# Designing a nanobody against bacterial V-type ATP synthase subunit F

Target, subunit F: MKIAVIGPESGIIPFRAIGGDTYAVGEKPDEIVREVLGRDYGIVFITEDTINRLEDRKIIMETEINVVPIPGVGGETGFGRERIRELIKRAVGVDLGGEK

Starting nanobody: DVQLVESGGGLVNPGGSLRLSCAASGRTFSNYAMGWFRQAPGKEREFVVAINPFGDTKDAVSLEGRFTISRDNAKNTVYLQINSLRPEDTAVYYCASMLTLDLERAPSEEFFDYWGQGTLVTVSS

Co-folded model of the target and the binder:
Amino acid sequence: MKIAVIGPESGIIPFRAIGGDTYAVGEKPDEIVREVLGRDYGIVFITEDTINRLEDRKIIMETEINVVPIPGVGGETGFGRERIRELIKRAVGVDLGGEK
Amino acid sequence: DVQLVESGGGLVNPGGSLRLSCAASGRTFSNYAMGWFRQAPGKEREFVVAINPFGDTKDAVSLEGRFTISRDNAKNTVYLQINSLRPEDTAVYYCASMLTLDLERAPSEEFFDYWGQGTLVTVSS
């Protein structure tokens, strides 16, 4: 299963260690999100702030790809790491970051 | 094909209780925030309560204590428990889902992308 993560640079750094493709986005994420959802990914994680910046949310609403929103992370992700791991485990069916 | 289907509405006496269900199909909503809204006759639709995947909840301040949301992710189902029913609770109750997990957005219905068709609750006067 191929995994993608889309978000601002600060929000995707914690996910680089899980082996998925990361896509950094800025103020107008629509083009990158559309391109990623057109690729052969089984699951795409997108930060909440990226979702909120979309001009056309139909890109996400109409895709058949499993899109999982994730909490935006500022440079301090300690409180969110366990919750993020649970989201990934629930969505992918394997524990990518918490077990051994 | 995404669907949210509410059930459990009906006619109840004042002071009674009712449990509404919202079954989701076509997409698994365990990673999404879910919420309940209601629309009384002649009024705008208003926020009732929401829950995120982590179990955090936010409720409308004016309704606090009488409306409880819960979810069963294994059944892809969300519940609304309504206690101490009053005639002013008469409304069509809608289940909805949003892509953001930030419950501070939940009172604003424009952040919800998926909606059920509603179930009517009537509290006798």

The site combines a hydrophobic surface, including the target's Ile51, Ile60, Met61, Val68, Pro69 and Leu87, with its charged Glu48, Arg57, Arg83 and Arg90. The nanobody's CDR1 loop hydrogen-bonds to the target's Thr63, Val67 and Arg90, CDR2 meets the helix bearing Arg83 and Leu87, and CDR3 covers the area around Glu48, Arg57 and Pro69.

Numbering runs sequentially along each chain, without an antibody scheme, and all mutations are in the nanobody. Every structure is a computed model, and every effect on binding is predicted from those models rather than measured.

## Serine 108 to arginine

What does a long, positive side chain do here in CDR3?

Result: The mutation is predicted to be neutral. Neither serine nor arginine keeps a steady contact with the target, and the starting design remains the running best.

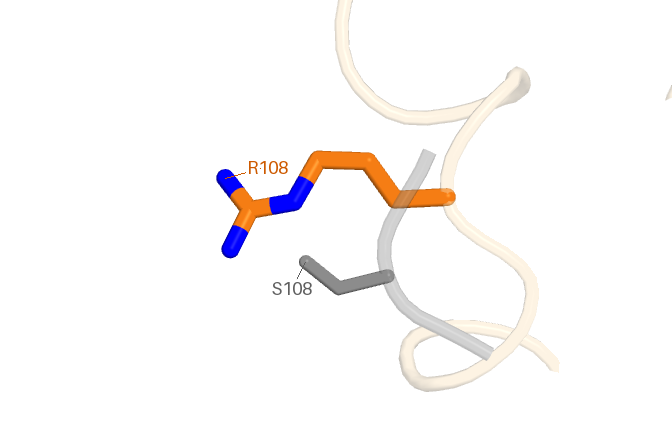
Serine 108 to arginine, old side chain gray and new orange, with no target residue (blue in other close-ups) near enough to draw. In every panel, a dashed line is a polar contact in that particular model; the text follows the consensus of the predictions, so the two can differ.

## Aspartate 113 to valine

Can a hydrophobic residue stand in for this CDR3 acid?

Result: Computed binding goes down. Aspartate forms a salt bridge with the target's Arg57 and rests against Met61. The valine design has no reliable pose, so the missing charge is a likely but inferred cause.

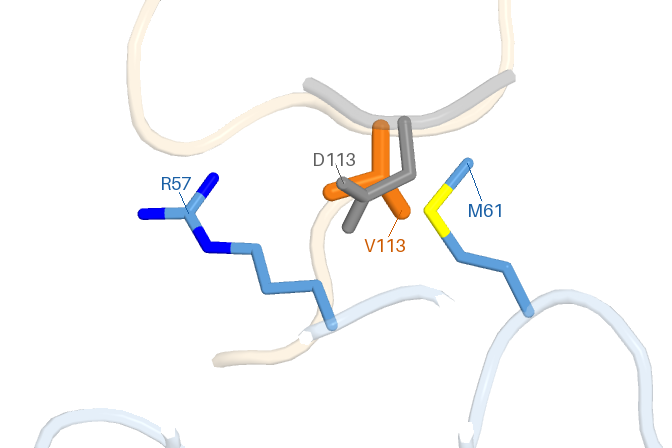
Aspartate 113 to valine, with the target's Arg57 and Met61.

## Leucine 101 to glutamate

What if a CDR3 leucine becomes an acid?

Result: The design ranks about the same. Leucine lies against the target's Pro69 and Pro71, its backbone hydrogen-bonded to Glu48. Glutamate keeps that bond and the Pro71 contact and adds a salt bridge to the target's Arg83, but sits near the negative Glu48. Other contacts shift too, and gains and losses may cancel.

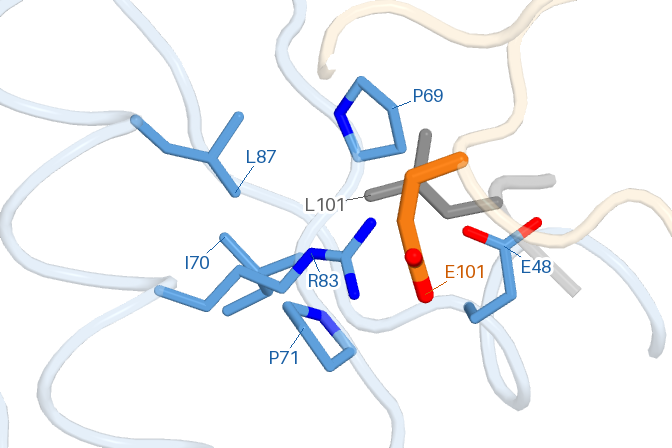
Leucine 101 to glutamate, with the target's Glu48, Pro69, Pro71 and Arg83.

## Phenylalanine 111 to tyrosine

Does adding a hydroxyl to this CDR3 ring matter?

Result: Computed binding is essentially unchanged. Phenylalanine only grazes the target's Asn52 and Arg57, and tyrosine brushes Arg57 without gaining a hydrogen bond.

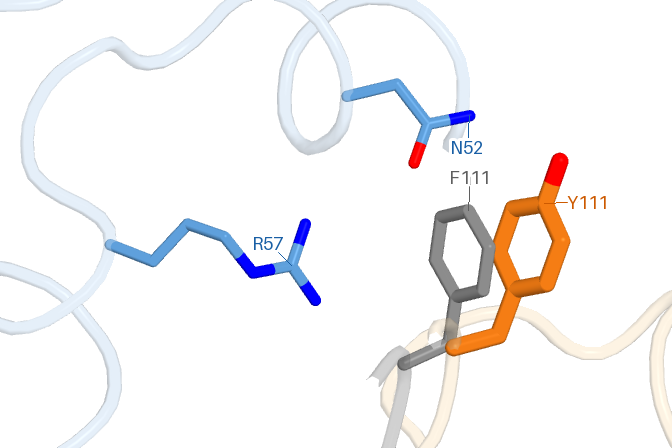
Phenylalanine 111 to tyrosine, with the target's Asn52 and Arg57.

## Leucine 101 to arginine

How does a positive charge fare at position 101?

Result: It is predicted to impair binding. Leucine's fit against the target's Pro69 and Pro71 gives way to an uncertain pose. Arginine might seem a partner for the target's Glu48, but its length, or repulsion from Arg83, may count for more.

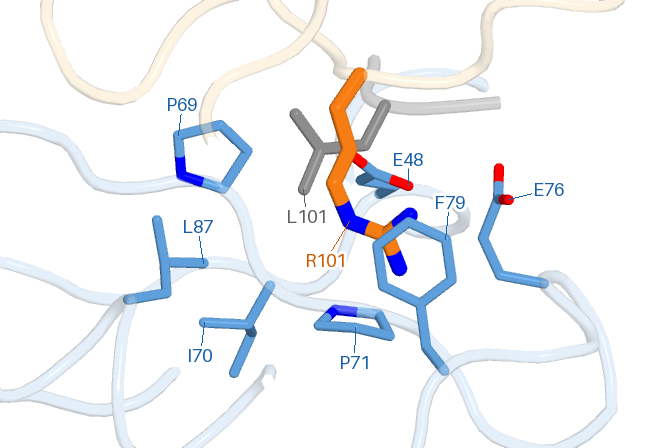
Leucine 101 to arginine, with the target's Glu48, Pro69, Pro71, Glu76 and Phe79.

## Leucine 101 to serine

And what about a small, polar residue there?

Result: The ranking holds roughly level. Serine gives up the proline contacts but keeps the backbone hydrogen bond to the target's Glu48 and adds one from its hydroxyl, while the nanobody's Asp102 loses its bond to Glu48. The backbone bond, shared by every tolerated residue here, may matter more than leucine's packing.

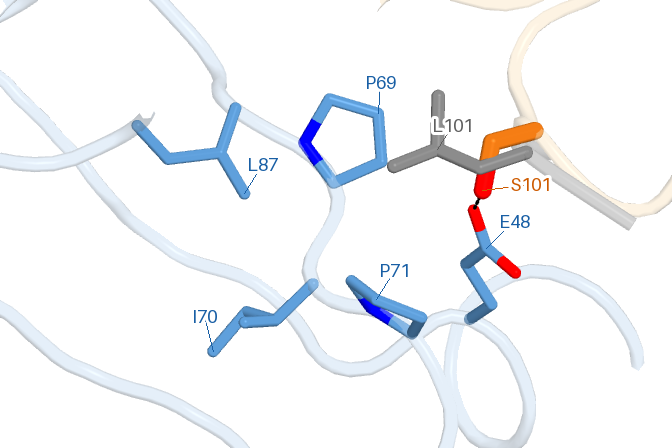
Leucine 101 to serine, with the target's Glu48, Pro69 and Pro71.

## Tyrosine 114 to lysine

What happens when this CDR3 ring becomes a flexible, charged chain?

Result: The design ranks lower. Tyrosine only skims the target's Ile60 and Met61, and the lysine design cannot be placed with confidence. Charge may suit those hydrophobic neighbours poorly, though such light contacts explain little.

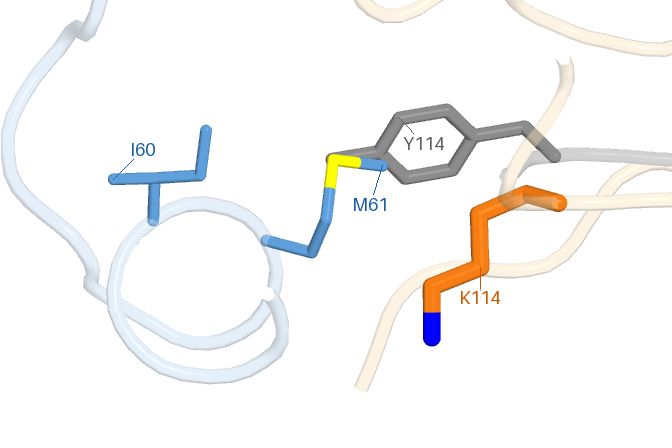
Tyrosine 114 to lysine, with the target's Ile60 and Met61.

## Serine 30 to glutamine

Does a longer polar side chain in CDR1 make a difference?

Result: No clear change in binding is predicted. Glutamine adds packing against the target's Arg90, while the hydrogen bond to that residue comes from the nanobody's backbone and survives the swap.

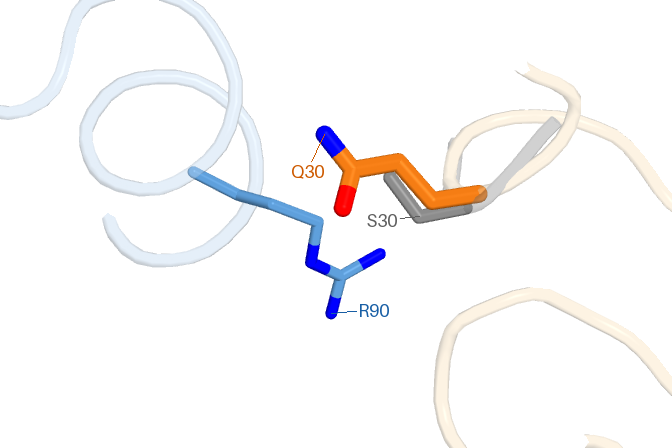
Serine 30 to glutamine, with the target's Arg90.

## Phenylalanine 112 to tyrosine

What does a more polar ring do at this CDR3 position?

Result: The mutation is predicted to be neutral. Neither ring steadily engages the target, and the nanobody's Leu101 loses contact with the target's Pro71 at no evident cost.

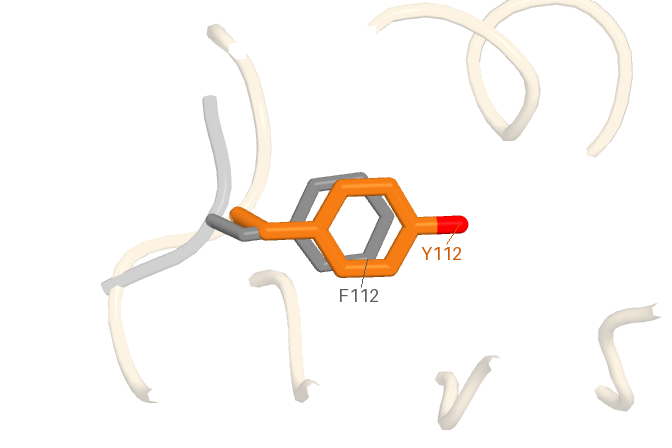
Phenylalanine 112 to tyrosine, with no target residue near enough to draw.

## Aspartate 113 to serine

Can a polar but uncharged residue replace the aspartate?

Result: The mutation is predicted to be deleterious. No dependable pose emerges. Serine, like valine, cannot form a salt bridge with the target's Arg57, which suggests that polarity alone is not enough.

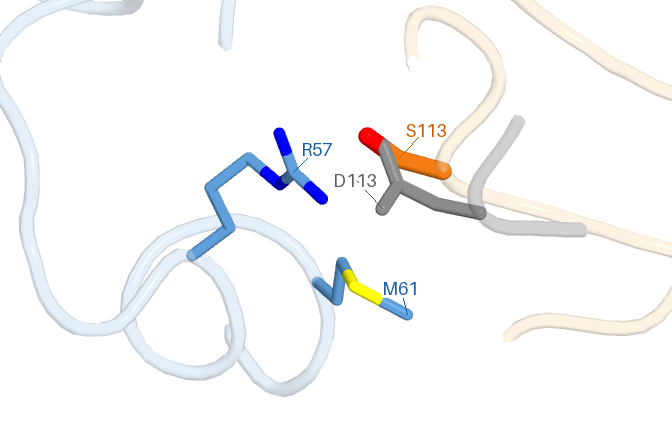
Aspartate 113 to serine, with the target's Arg57 and Met61.

## Phenylalanine 111 to proline

How does CDR3 respond to a residue that restricts its backbone?

Result: Computed binding stays about level. Proline makes only glancing contact with the target's Arg57, and the nanobody's Arg105 gains a hydrogen bond to the target's Asn52. The starting design is still the running best.

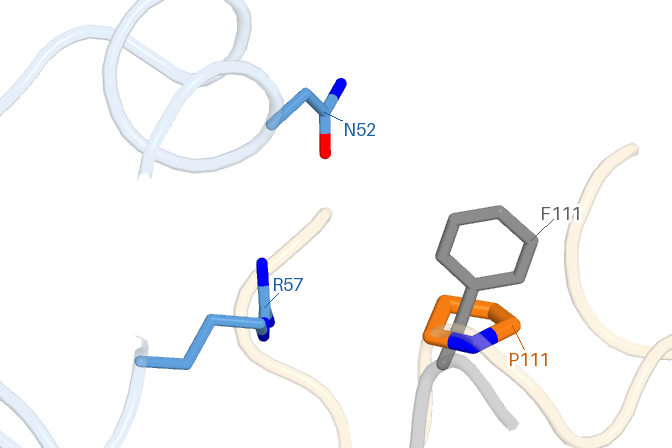
Phenylalanine 111 to proline, with the target's Asn52 and Arg57.

## Phenylalanine 54 to leucine

What if this CDR2 ring becomes a smaller, branched hydrophobe?

Result: Computed binding goes up sharply, and the mutation is carried forward in a new running best. Both residues pack against the target's Arg83 and Leu87, but leucine also meets Phe79, perhaps because it fits this surface better than a flat ring.

The effect spreads to the other loops. The nanobody's Asn31 gains a hydrogen bond to the target's Asn66, and its Leu99 settles against the target's Val67 and Pro69, which its Tyr32 releases. This rearrangement may contribute to the gain.

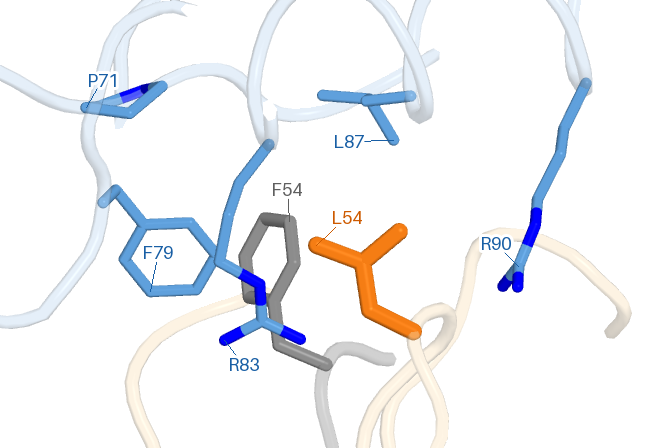
Phenylalanine 54 to leucine, with the target's Phe79, Arg83 and Leu87.

## Tyrosine 114 to leucine

What does a similar swap of ring for leucine do in CDR3?

Result: It is predicted to impair binding. In the running best, tyrosine leans on the target's Met61 and hydrogen-bonds to its backbone. Leucine holds no steady contact, and the pose changes. Together with the lysine design, this suggests a need for tyrosine's combination of ring and hydroxyl.

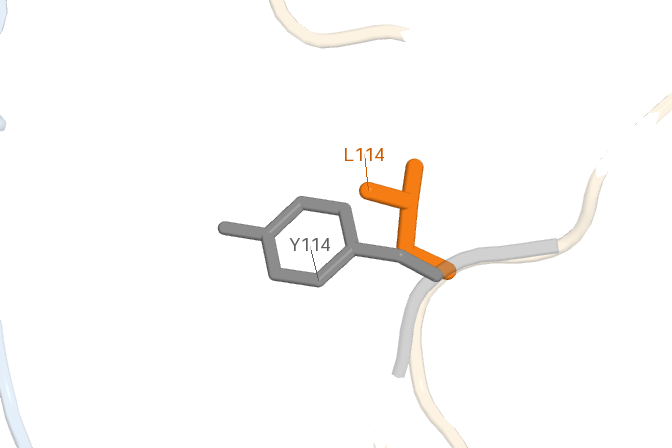
Tyrosine 114 to leucine, with the old binder laid onto the new pose and no target residue near enough to draw.

## Leucine 99 to valine

Does shortening this CDR3 hydrophobe change anything?

Result: The design ranks lower. Leucine touches the target's Ile51, Val67 and Pro69, whereas valine touches Ile60 and Pro69. The shorter side chain probably fills this patch less well, and a new backbone hydrogen bond from the nanobody's Leu54 to the target's Arg83 does not compensate.

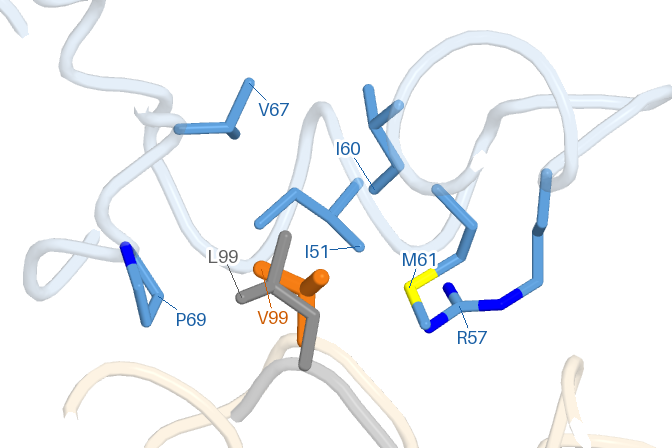
Leucine 99 to valine, with the target's Ile51, Ile60, Val67 and Pro69.

## Methionine 98 to arginine

What does a positive charge do near the start of CDR3?

Result: The mutation is predicted to be beneficial and joins Leu54 in the running best. Methionine has no steady target contact, and arginine sits near the target's Arg57, a like charge, so its own contacts do not explain the gain. The effect may be indirect: the nanobody's Asn31 gains a hydrogen bond to the backbone of the target's Val67, although its Leu99 and Arg105 lose contact with the target's Ile51 and Asn52, respectively.

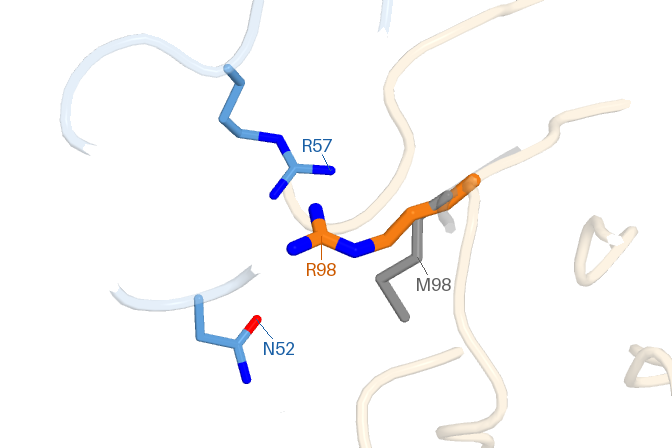
Methionine 98 to arginine, with the target's Asn52 and Arg57.

## Leucine 99 to proline

Can proline's compact ring take leucine's place?

Result: Computed binding goes down steeply. Leucine's packing against the target's Val67 and Pro69 is replaced by faint contacts, and the nanobody's Asn31 loses its bond to Val67. Like valine, proline probably lacks reach, and it may also distort the loop.

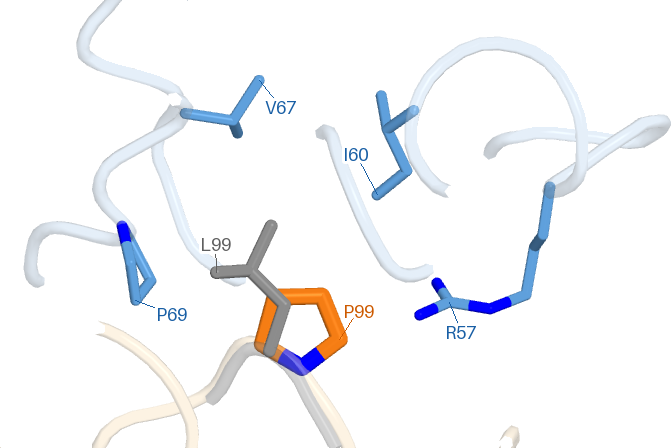
Leucine 99 to proline, with the target's Arg57, Ile60, Val67 and Pro69.

## Aspartate 113 to isoleucine

How does a larger hydrophobe fare at position 113?

Result: The design ranks far lower. Its pose is uncertain, but isoleucine cannot reproduce aspartate's salt bridge to the target's Arg57, however well it might suit Met61. Lost charge is a plausible cause shared with the valine and serine designs.

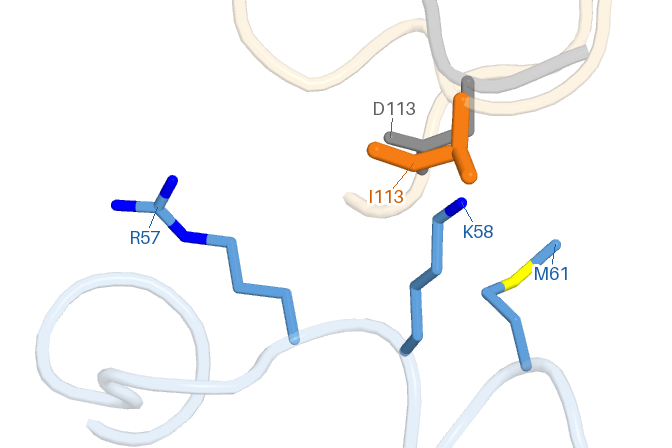
Aspartate 113 to isoleucine, with the target's Arg57, Lys58 and Met61.

## What this target wants from a binder

The best design overall carries phenylalanine 54 to leucine and methionine 98 to arginine. It ranks far higher than the start, and its interface is predicted with moderate confidence.

Final nanobody: DVQLVESGGGLVNPGGSLRLSCAASGRTFSNYAMGWFRQAPGKEREFVVAINPLGDTKDAVSLEGRFTISRDNAKNTVYLQINSLRPEDTAVYYCASRLTLDLERAPSEEFFDYWGQGTLVTVSS

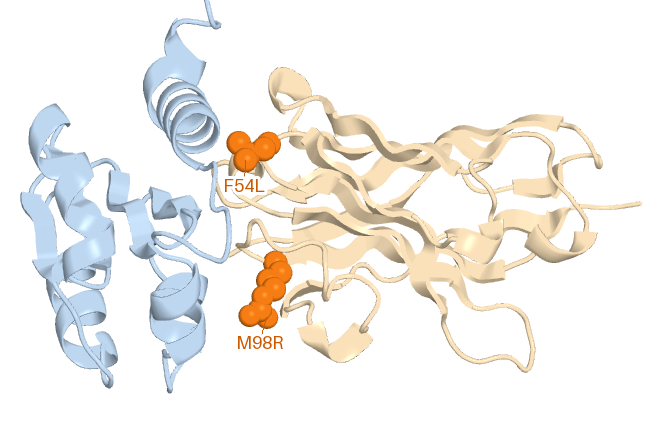
The final complex, target pale blue and binder pale orange, with the mutated side chains Leu54 and Arg98 as orange spheres.

The predictions favor leucine at nanobody position 54, against the target's Arg83 and Leu87, and at 99, against its Val67 and Pro69. They favor aspartate at 113 to pair with the target's Arg57, and tyrosine at 114 to hold its Met61. Arginine is preferred over methionine at 98, for unclear reasons.

Polar contacts complete the modelled interface. The nanobody's Thr100 and the backbone of its Leu101 bond to the target's Glu48, its Asp56 pairs with the target's Arg83, and its Asn31 bonds to the target's Asn66 and Val67.

Nanobody positions 30, 108, 111 and 112 tolerate the mutations tried without predicted benefit, and 101 accepts glutamate or serine. The predictions argue against arginine at 101, shortening Leu99, replacing the ring of Tyr114, or removing the negative charge at 113.